Student: The target is a ribosomal-protein-alanine N-acetyltransferase from unclassified Actinomycetota, possibly just one domain: MVAEDTSGDIIGVCELLRGWKDPASAFIHSFYIIKKYRHQGIGRKLLQFVIDMLKASAFNSVSLTVAPDNNAAAKLYLNEGFEIKSILKNEYGPGIDRYLMEKML

The starting binder is a nanobody, numbered sequentially rather than by an antibody scheme: EVQLQESGGGLVQAGGSLRLSCAASGSISGFDFVGWYRQAPGKQREVVAVIMSSGVKLYVDSVKGRFTISRDNAKNTVYLQMNSLKPEDTAVYYCNVRSLGRGYSSEWGKGTLVTVSS

Co-folded model of the target and the binder:
Amino acid sequence: MVAEDTSGDIIGVCELLRGWKDPASAFIHSFYIIKKYRHQGIGRKLLQFVIDMLKASAFNSVSLTVAPDNNAAAKLYLNEGFEIKSILKNEYGPGIDRYLMEKML
Amino acid sequence: EVQLQESGGGLVQAGGSLRLSCAASGSISGFDFVGWYRQAPGKQREVVAVIMSSGVKLYVDSVKGRFTISRDNAKNTVYLQMNSLKPEDTAVYYCNVRSLGRGYSSEWGKGTLVTVSS
């Protein structure tokens, strides 16, 4: 899913994957809003829209990964009911860790 | 409560264009999301395009660059311009208005059929 401003410029994305072993689980592969549009509630509304859509489609859970130092994103996910389930060490190479977060639907 | 009526569906050859309209019986400016969904035979209903209350437009990847959502607040109408149509765009298209949070609401139109022949 792609977000545009009123001029048609791409300002964000939210990409979803279905779980390989559990078709009732979803994974947010990419979720970002470009810096210019951050802190305007757009990211929160997009996330809420995706969560509502997954509930309507009978998914039981949704998960994602986030960099530990991305405090704004982690705070957003916590506020929307995600929980930190584990720390993925070296997810994208040596010394690159990620939080695995999950929300039950 | 708001009632929604879609129009503009029909039969079109691949590569063609259609413009869908959704007329609302009342104001749609108070909803968090206004937009279009579709349901192909044997498939689940899926989002196509929505406009957030902020004016931000959301598109599913398969229609990005081919479809354009717009609205006319004075007429309480939302539009979907569909260009470069493909057979896989064949579906019943539904208009929806939605608010999330404490005041959850969701209203659907009856749908308009779009058939794209190869």

Where does it sit?

Tutor: Its CDR2 pairs backbone to backbone with the target's first strand, at Val2 and Glu4. Nearby binder side chains cover a helical face bearing Ile42, Lys45, Leu46 and Phe49. All structures and effects of swaps here are inferred from predictions, not measured.

Student: The first trial combines Phe33→Tyr, Lys57→Phe and Leu58→Val. Phe33 touches target Lys45 and Phe49, Lys57 pairs with Glu4, and Leu58 contacts Met1, Ala3 and Leu46. What happens to predicted affinity?

Tutor: It is predicted to fall sharply. No reliable pose emerges, and no single swap can be blamed.

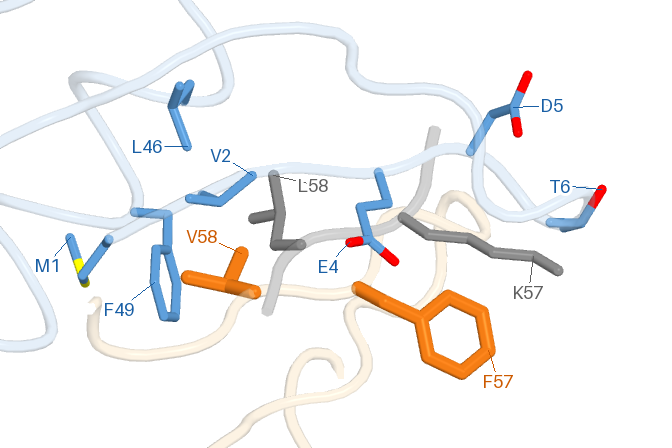
Leu58→Val and Lys57→Phe near target Met1, Glu4 and Phe49, with old side chains gray, new ones orange and target residues blue. Here and below, any dashes link polar atoms that lie close in one sampled model; the text follows the consensus of the predictions, so the two can differ.

Student: Is it predicted to bind better with Val56→Asp, Leu58→Ile and Tyr59→Pro? Val56 touches target Ile11 and Ile42; Tyr59 pairs with Val2 and rests on Glu4.

Tutor: No, far worse in the prediction, with placement uncertain. Aspartate would put charge against hydrocarbon, and proline lacks the backbone NH for strand pairing; either might hurt.

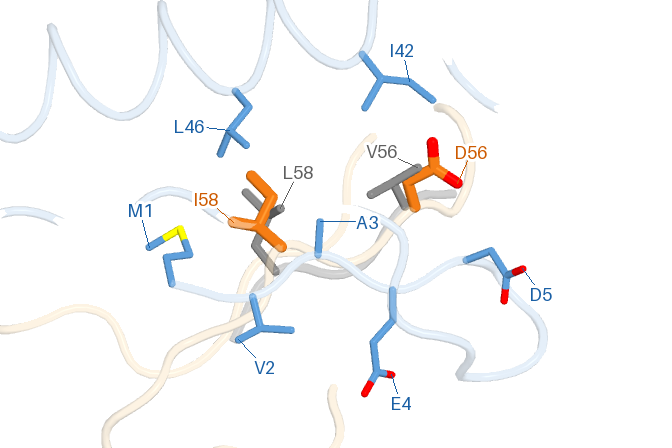
Leu58→Ile and Val56→Asp, overlaid on the earlier pose, near target Ala3, Ile42 and Leu46.

Student: How does Lys57→Val with Tyr59→Met rank? Both positions pair with the target strand.

Tutor: Below the working design in predicted binding, without a dependable pose. Both could keep their backbone bonds, so side chains probably matter too.

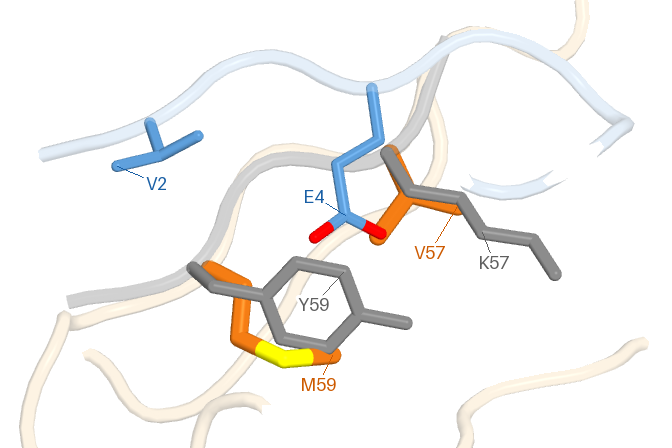
Tyr59→Met and Lys57→Val beside target Val2 and Glu4.

Student: Arg102 in CDR3 has no lasting target contact. Is Arg102→His worth it?

Tutor: Not for binding; no real change is expected. Histidine makes no steady contact either.

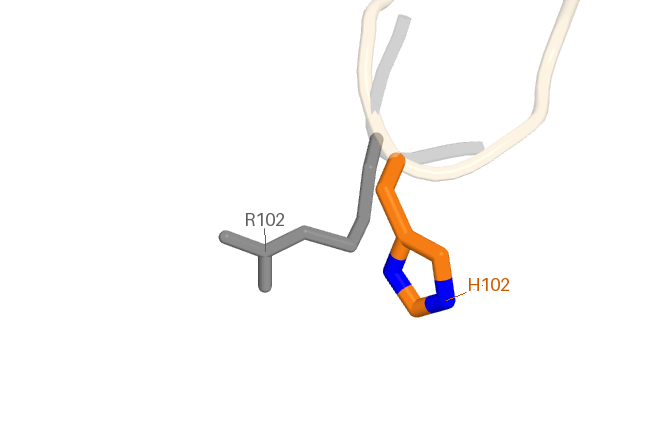
Arg102→His, with no target residue close enough to draw.

Student: What does Val56→Thr alone do, against target Ile11 and Ile42?

Tutor: It lowers predicted affinity greatly, leaving the pose unresolved. Threonine has nearly valine's shape, so its hydroxyl probably suits those oily neighbors poorly.

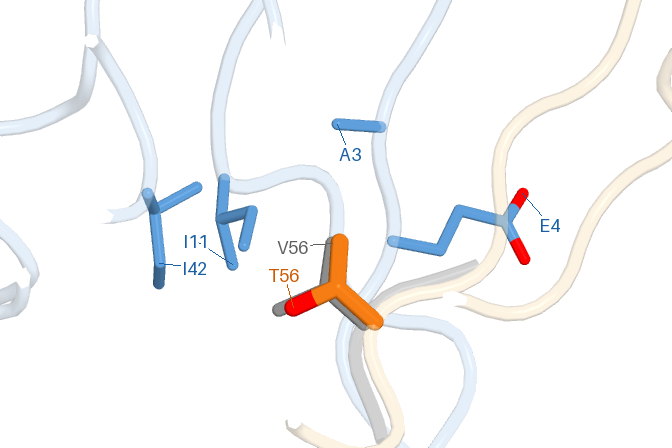
Val56→Thr near target Ile11 and Ile42.

Student: Is modelled binding better with Gly55→Ser and Tyr104→Ser? The originals only graze target Thr6 and Asp52, respectively.

Tutor: Yes, it is predicted to improve, and both swaps enter the working design. Ser55 still brushes Thr6 and Ser104 has no steady partner, so contacts don't explain the gain.

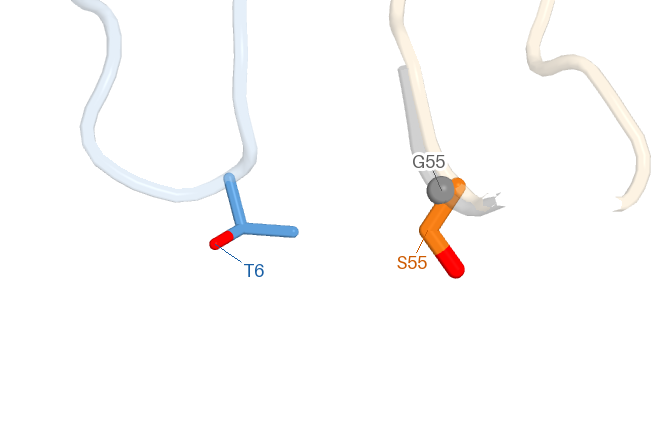
Gly55→Ser beside target Thr6.

Student: Where does Phe33→Tyr rank by itself? That CDR1 ring lies against target Lys45 and Phe49.

Tutor: Far below the working design for predicted binding, with no trustworthy pose. The added hydroxyl may be hard to accommodate.

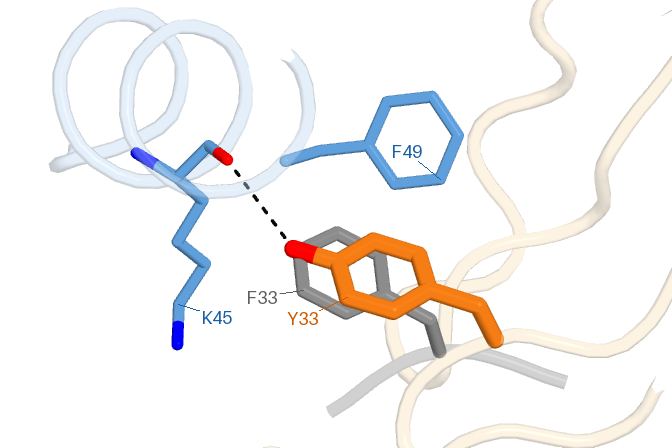
Phe33→Tyr near target Lys45 and Phe49.

Student: Is Phe33→Leu with Val56→Ile worthwhile? Both original residues lie against the target's helical face.

Tutor: Probably not; predicted binding drops steeply and the placement is unclear. Staying hydrophobic is apparently insufficient, though the two effects can't be separated.

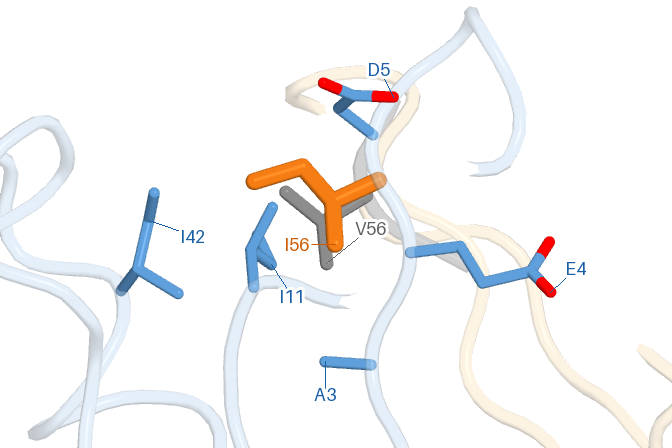
Val56→Ile near target Ile11 and Ile42.

Student: What about computed affinity with Phe33→Ile and Leu58→Phe? Leu58 now touches target Phe49 as well as Met1, Ala3 and Leu46.

Tutor: A large loss is predicted, again without a settled pose. Removing one ring may leave a gap, while adding the other may cause crowding.

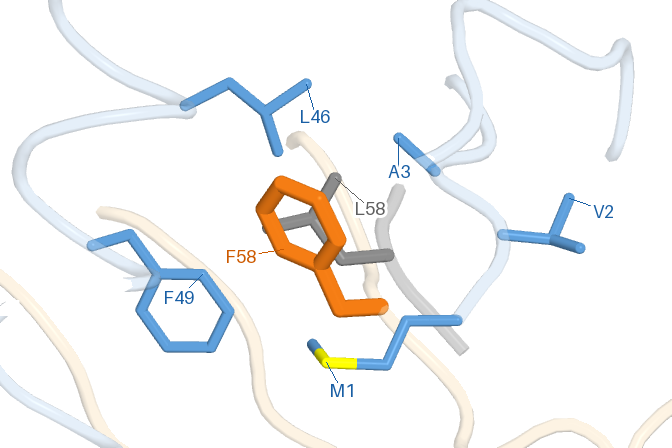
Leu58→Phe among target Met1, Ala3, Leu46 and Phe49.

Student: Do Gly30→Ser and Ser99→Thr help? Neither position steadily touches the target.

Tutor: No, computed binding is about the same. Neither replacement finds a partner, and neither is kept.

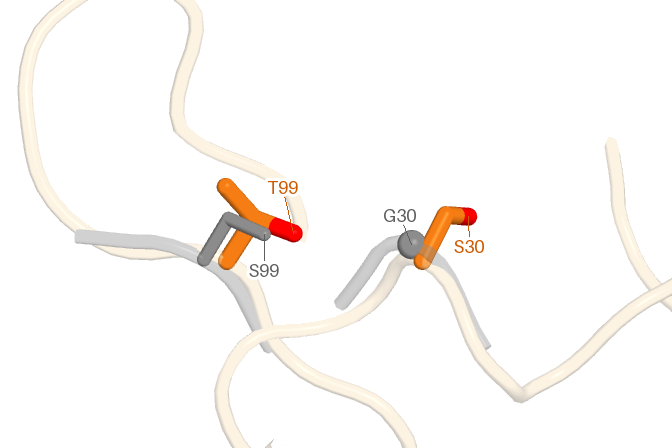
Gly30→Ser and Ser99→Thr, with no target residue within drawing range.

Student: Val50 in CDR2 rests on target Phe49. How does Val50→Trp rank?

Tutor: Far below the working design in expected binding. No convincing pose appears; tryptophan is probably too bulky for this space.

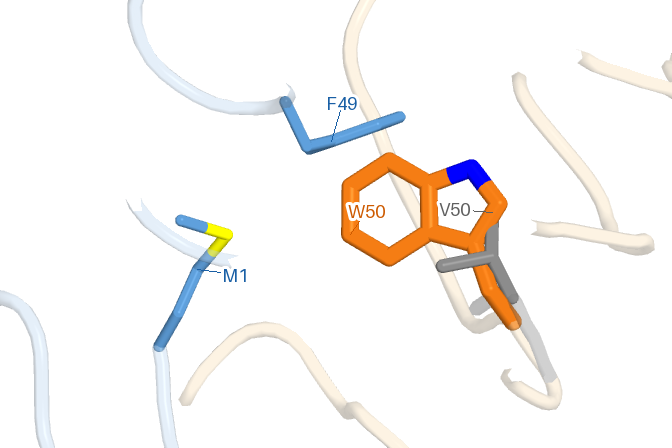
Val50→Trp near target Met1 and Phe49.

Student: Is Lys57→Phe worth making alone? The lysine contributes a backbone bond to target Glu4.

Tutor: Probably, yes. A large gain is predicted, and it joins the working design. Phe57 keeps that bond and lays its ring against target Asp5 and Thr6, plausibly adding useful packing. At target Lys45, binder Met52 gains a backbone hydrogen bond while Asp32 loses its salt bridge. The first trial's combination concealed a favorable swap.

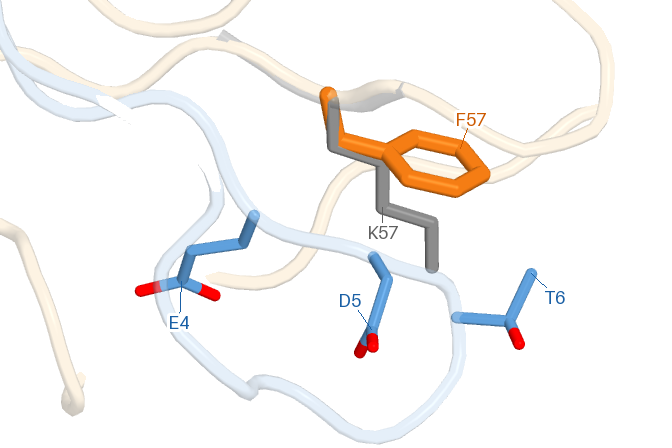
Lys57→Phe beside target Glu4, Asp5 and Thr6.

Student: With Phe57 present, what does Phe33→Tyr do at target Lys45 and Phe49?

Tutor: It lowers predicted affinity. Tyr33 keeps both contacts and hydrogen-bonds to Lys45's backbone, while target Met1 trades binder Val47 for Leu58. The new bond may not repay the cost of taking a hydroxyl out of water.

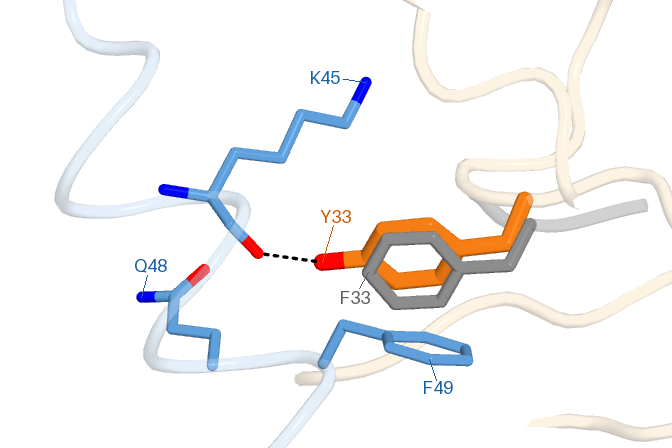
Phe33→Tyr near target Lys45, Gln48 and Phe49.

Student: Is predicted binding better with Leu58→Val, Arg98→Gly and Ser104→Pro? Leu58 contacts target Ala3, Leu46 and Phe49, Arg98 forms a salt bridge with Asp52, and Ser104 has no steady partner.

Tutor: Yes, the prediction improves, and all three are carried forward. Val58 touches target Met1, Ala3 and Leu46, Gly98 gives up the bridge, and Pro104 meets Met53 and Ala56. Binder Phe33 also shifts from target Lys45 to Met53. Broader hydrophobic coverage may outweigh the lost bridge, but no swap earns individual credit.

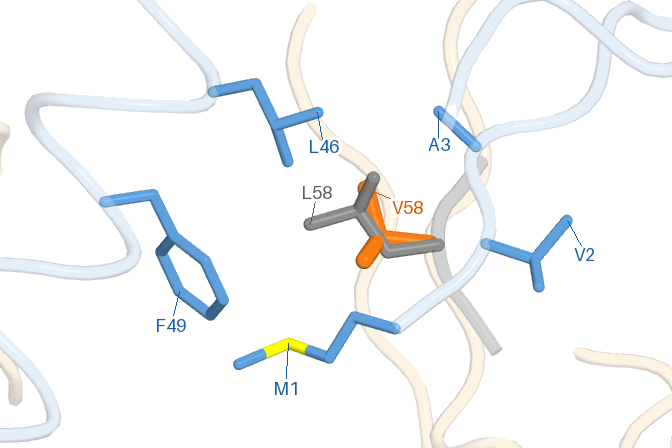
Leu58→Val among target Met1, Ala3, Leu46 and Phe49.

Student: How do Phe31→Asp, Ser53→Ile and Val56→Ile rank together? Only Val56 has steady contacts, with target Ile11 and Ile42.

Tutor: Level with the working design in predicted binding, so it stays unchanged. Ile56 keeps both contacts, Ile53 reaches target Lys45, and Asp31 finds no partner. Isoleucine seems tolerable at 56 in this combination.

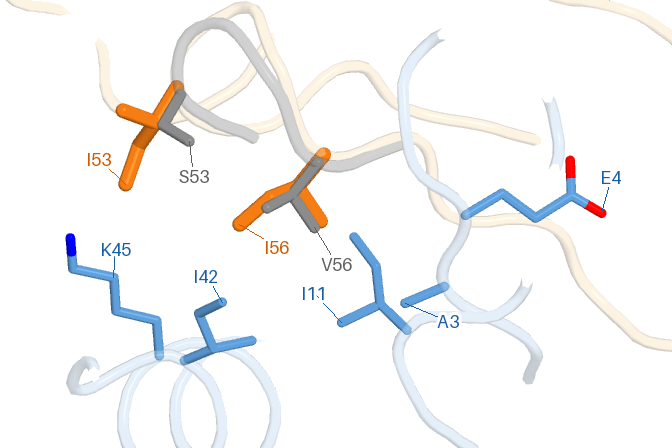
Val56→Ile and Ser53→Ile near target Ile11, Ile42 and Lys45.

Student: Is Tyr59→Ala worth it? Tyr59 pairs with target Val2 and covers Glu4.

Tutor: Probably not; binding is predicted to fall. The backbone bond survives, but the Glu4 packing goes. Binder Val56 and Lys64 also lose target Ile42 and Ile10, respectively, suggesting the ring steadies its surroundings.

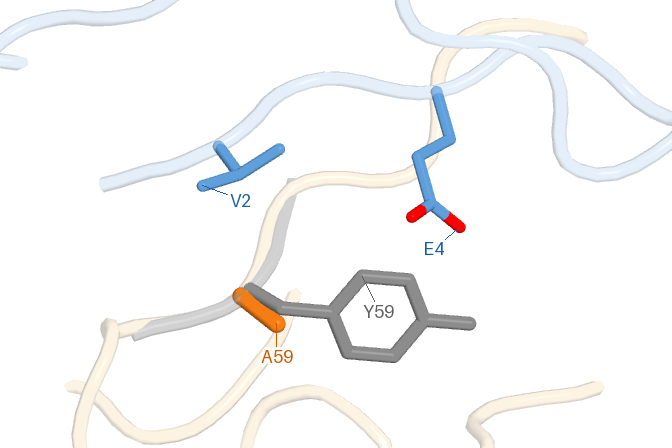
Tyr59→Ala beside target Val2 and Glu4.

Student: What do Phe33→Ile, Phe57→Val and Gly101→Asn do? Phe33 touches target Phe49 and Met53, Phe57 covers Asp5 and Thr6, and Gly101's backbone bonds to Asp52.

Tutor: They lower predicted affinity greatly. Ile33 loses Met53 and Val57 loses both loop contacts. Asn101 keeps its bond and adds target Gln48, apparently too little to offset two missing rings.

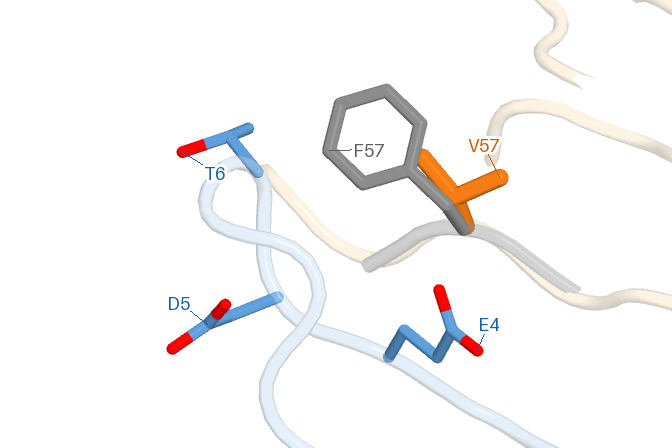
Phe57→Val near target Glu4, Asp5 and Thr6.

Student: Is it expected to bind better with Met52→Phe, Val56→Ile and Phe57→Lys? Met52 spans target Lys45, Leu46 and Phe49, while the others have the contacts already described.

Tutor: No, it is predicted to bind worse. Phe52 retains only Phe49, Ile56 keeps its partners, and Lys57 loses Asp5 and Thr6. Undoing the earlier gain at 57 probably contributes, so the cost of Phe52 is uncertain.

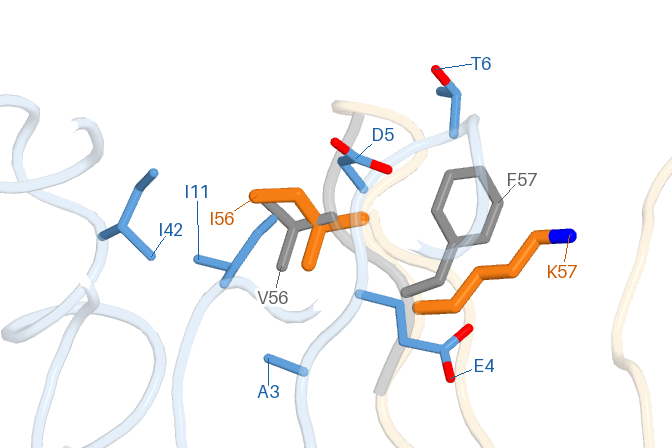
Phe57→Lys and Val56→Ile near target Asp5, Thr6, Ile11 and Ile42.

Student: Which design is best overall?

Tutor: The one carrying Gly55→Ser, Lys57→Phe, Leu58→Val, Arg98→Gly and Tyr104→Pro, the last by way of serine. It has a confidently modelled interface and far better predicted binding than the start: EVQLQESGGGLVQAGGSLRLSCAASGSISGFDFVGWYRQAPGKQREVVAVIMSSSVFVYVDSVKGRFTISRDNAKNTVYLQMNSLKPEDTAVYYCNVGSLGRGPSSEWGKGTLVTVSS

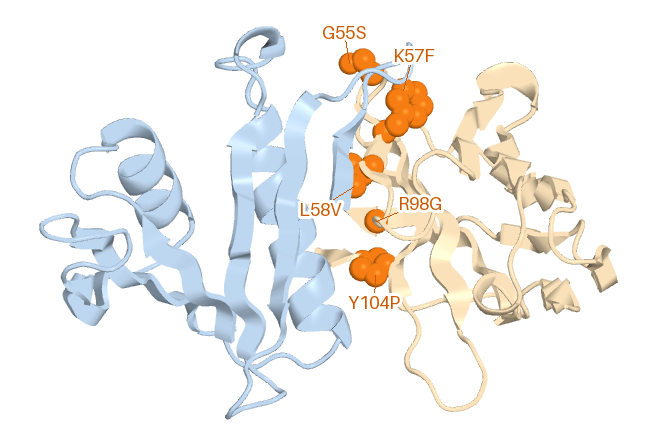
The final complex, with target pale blue, binder pale orange and side chains that differ from the start as orange spheres.

Student: So what does this target want?

Tutor: The predictions favor strand pairing through binder positions 57 and 59, with an aromatic ring at each: phenylalanine over target Asp5 and Thr6, tyrosine over Glu4. Binder Asp61 and Lys64 accompany them, with a hydrogen bond to target Met1 and a salt bridge to Glu4.

Against the helical face, they favor Phe33, a small hydrophobic residue at 50 and a nonpolar branched one at 56. Met52, Val58, Leu100 and Pro104 complete that packing, though their individual contributions are unresolved. They argue against hydroxyls at 33 and 56, tryptophan at 50, and trimming the rings at 57 or 59.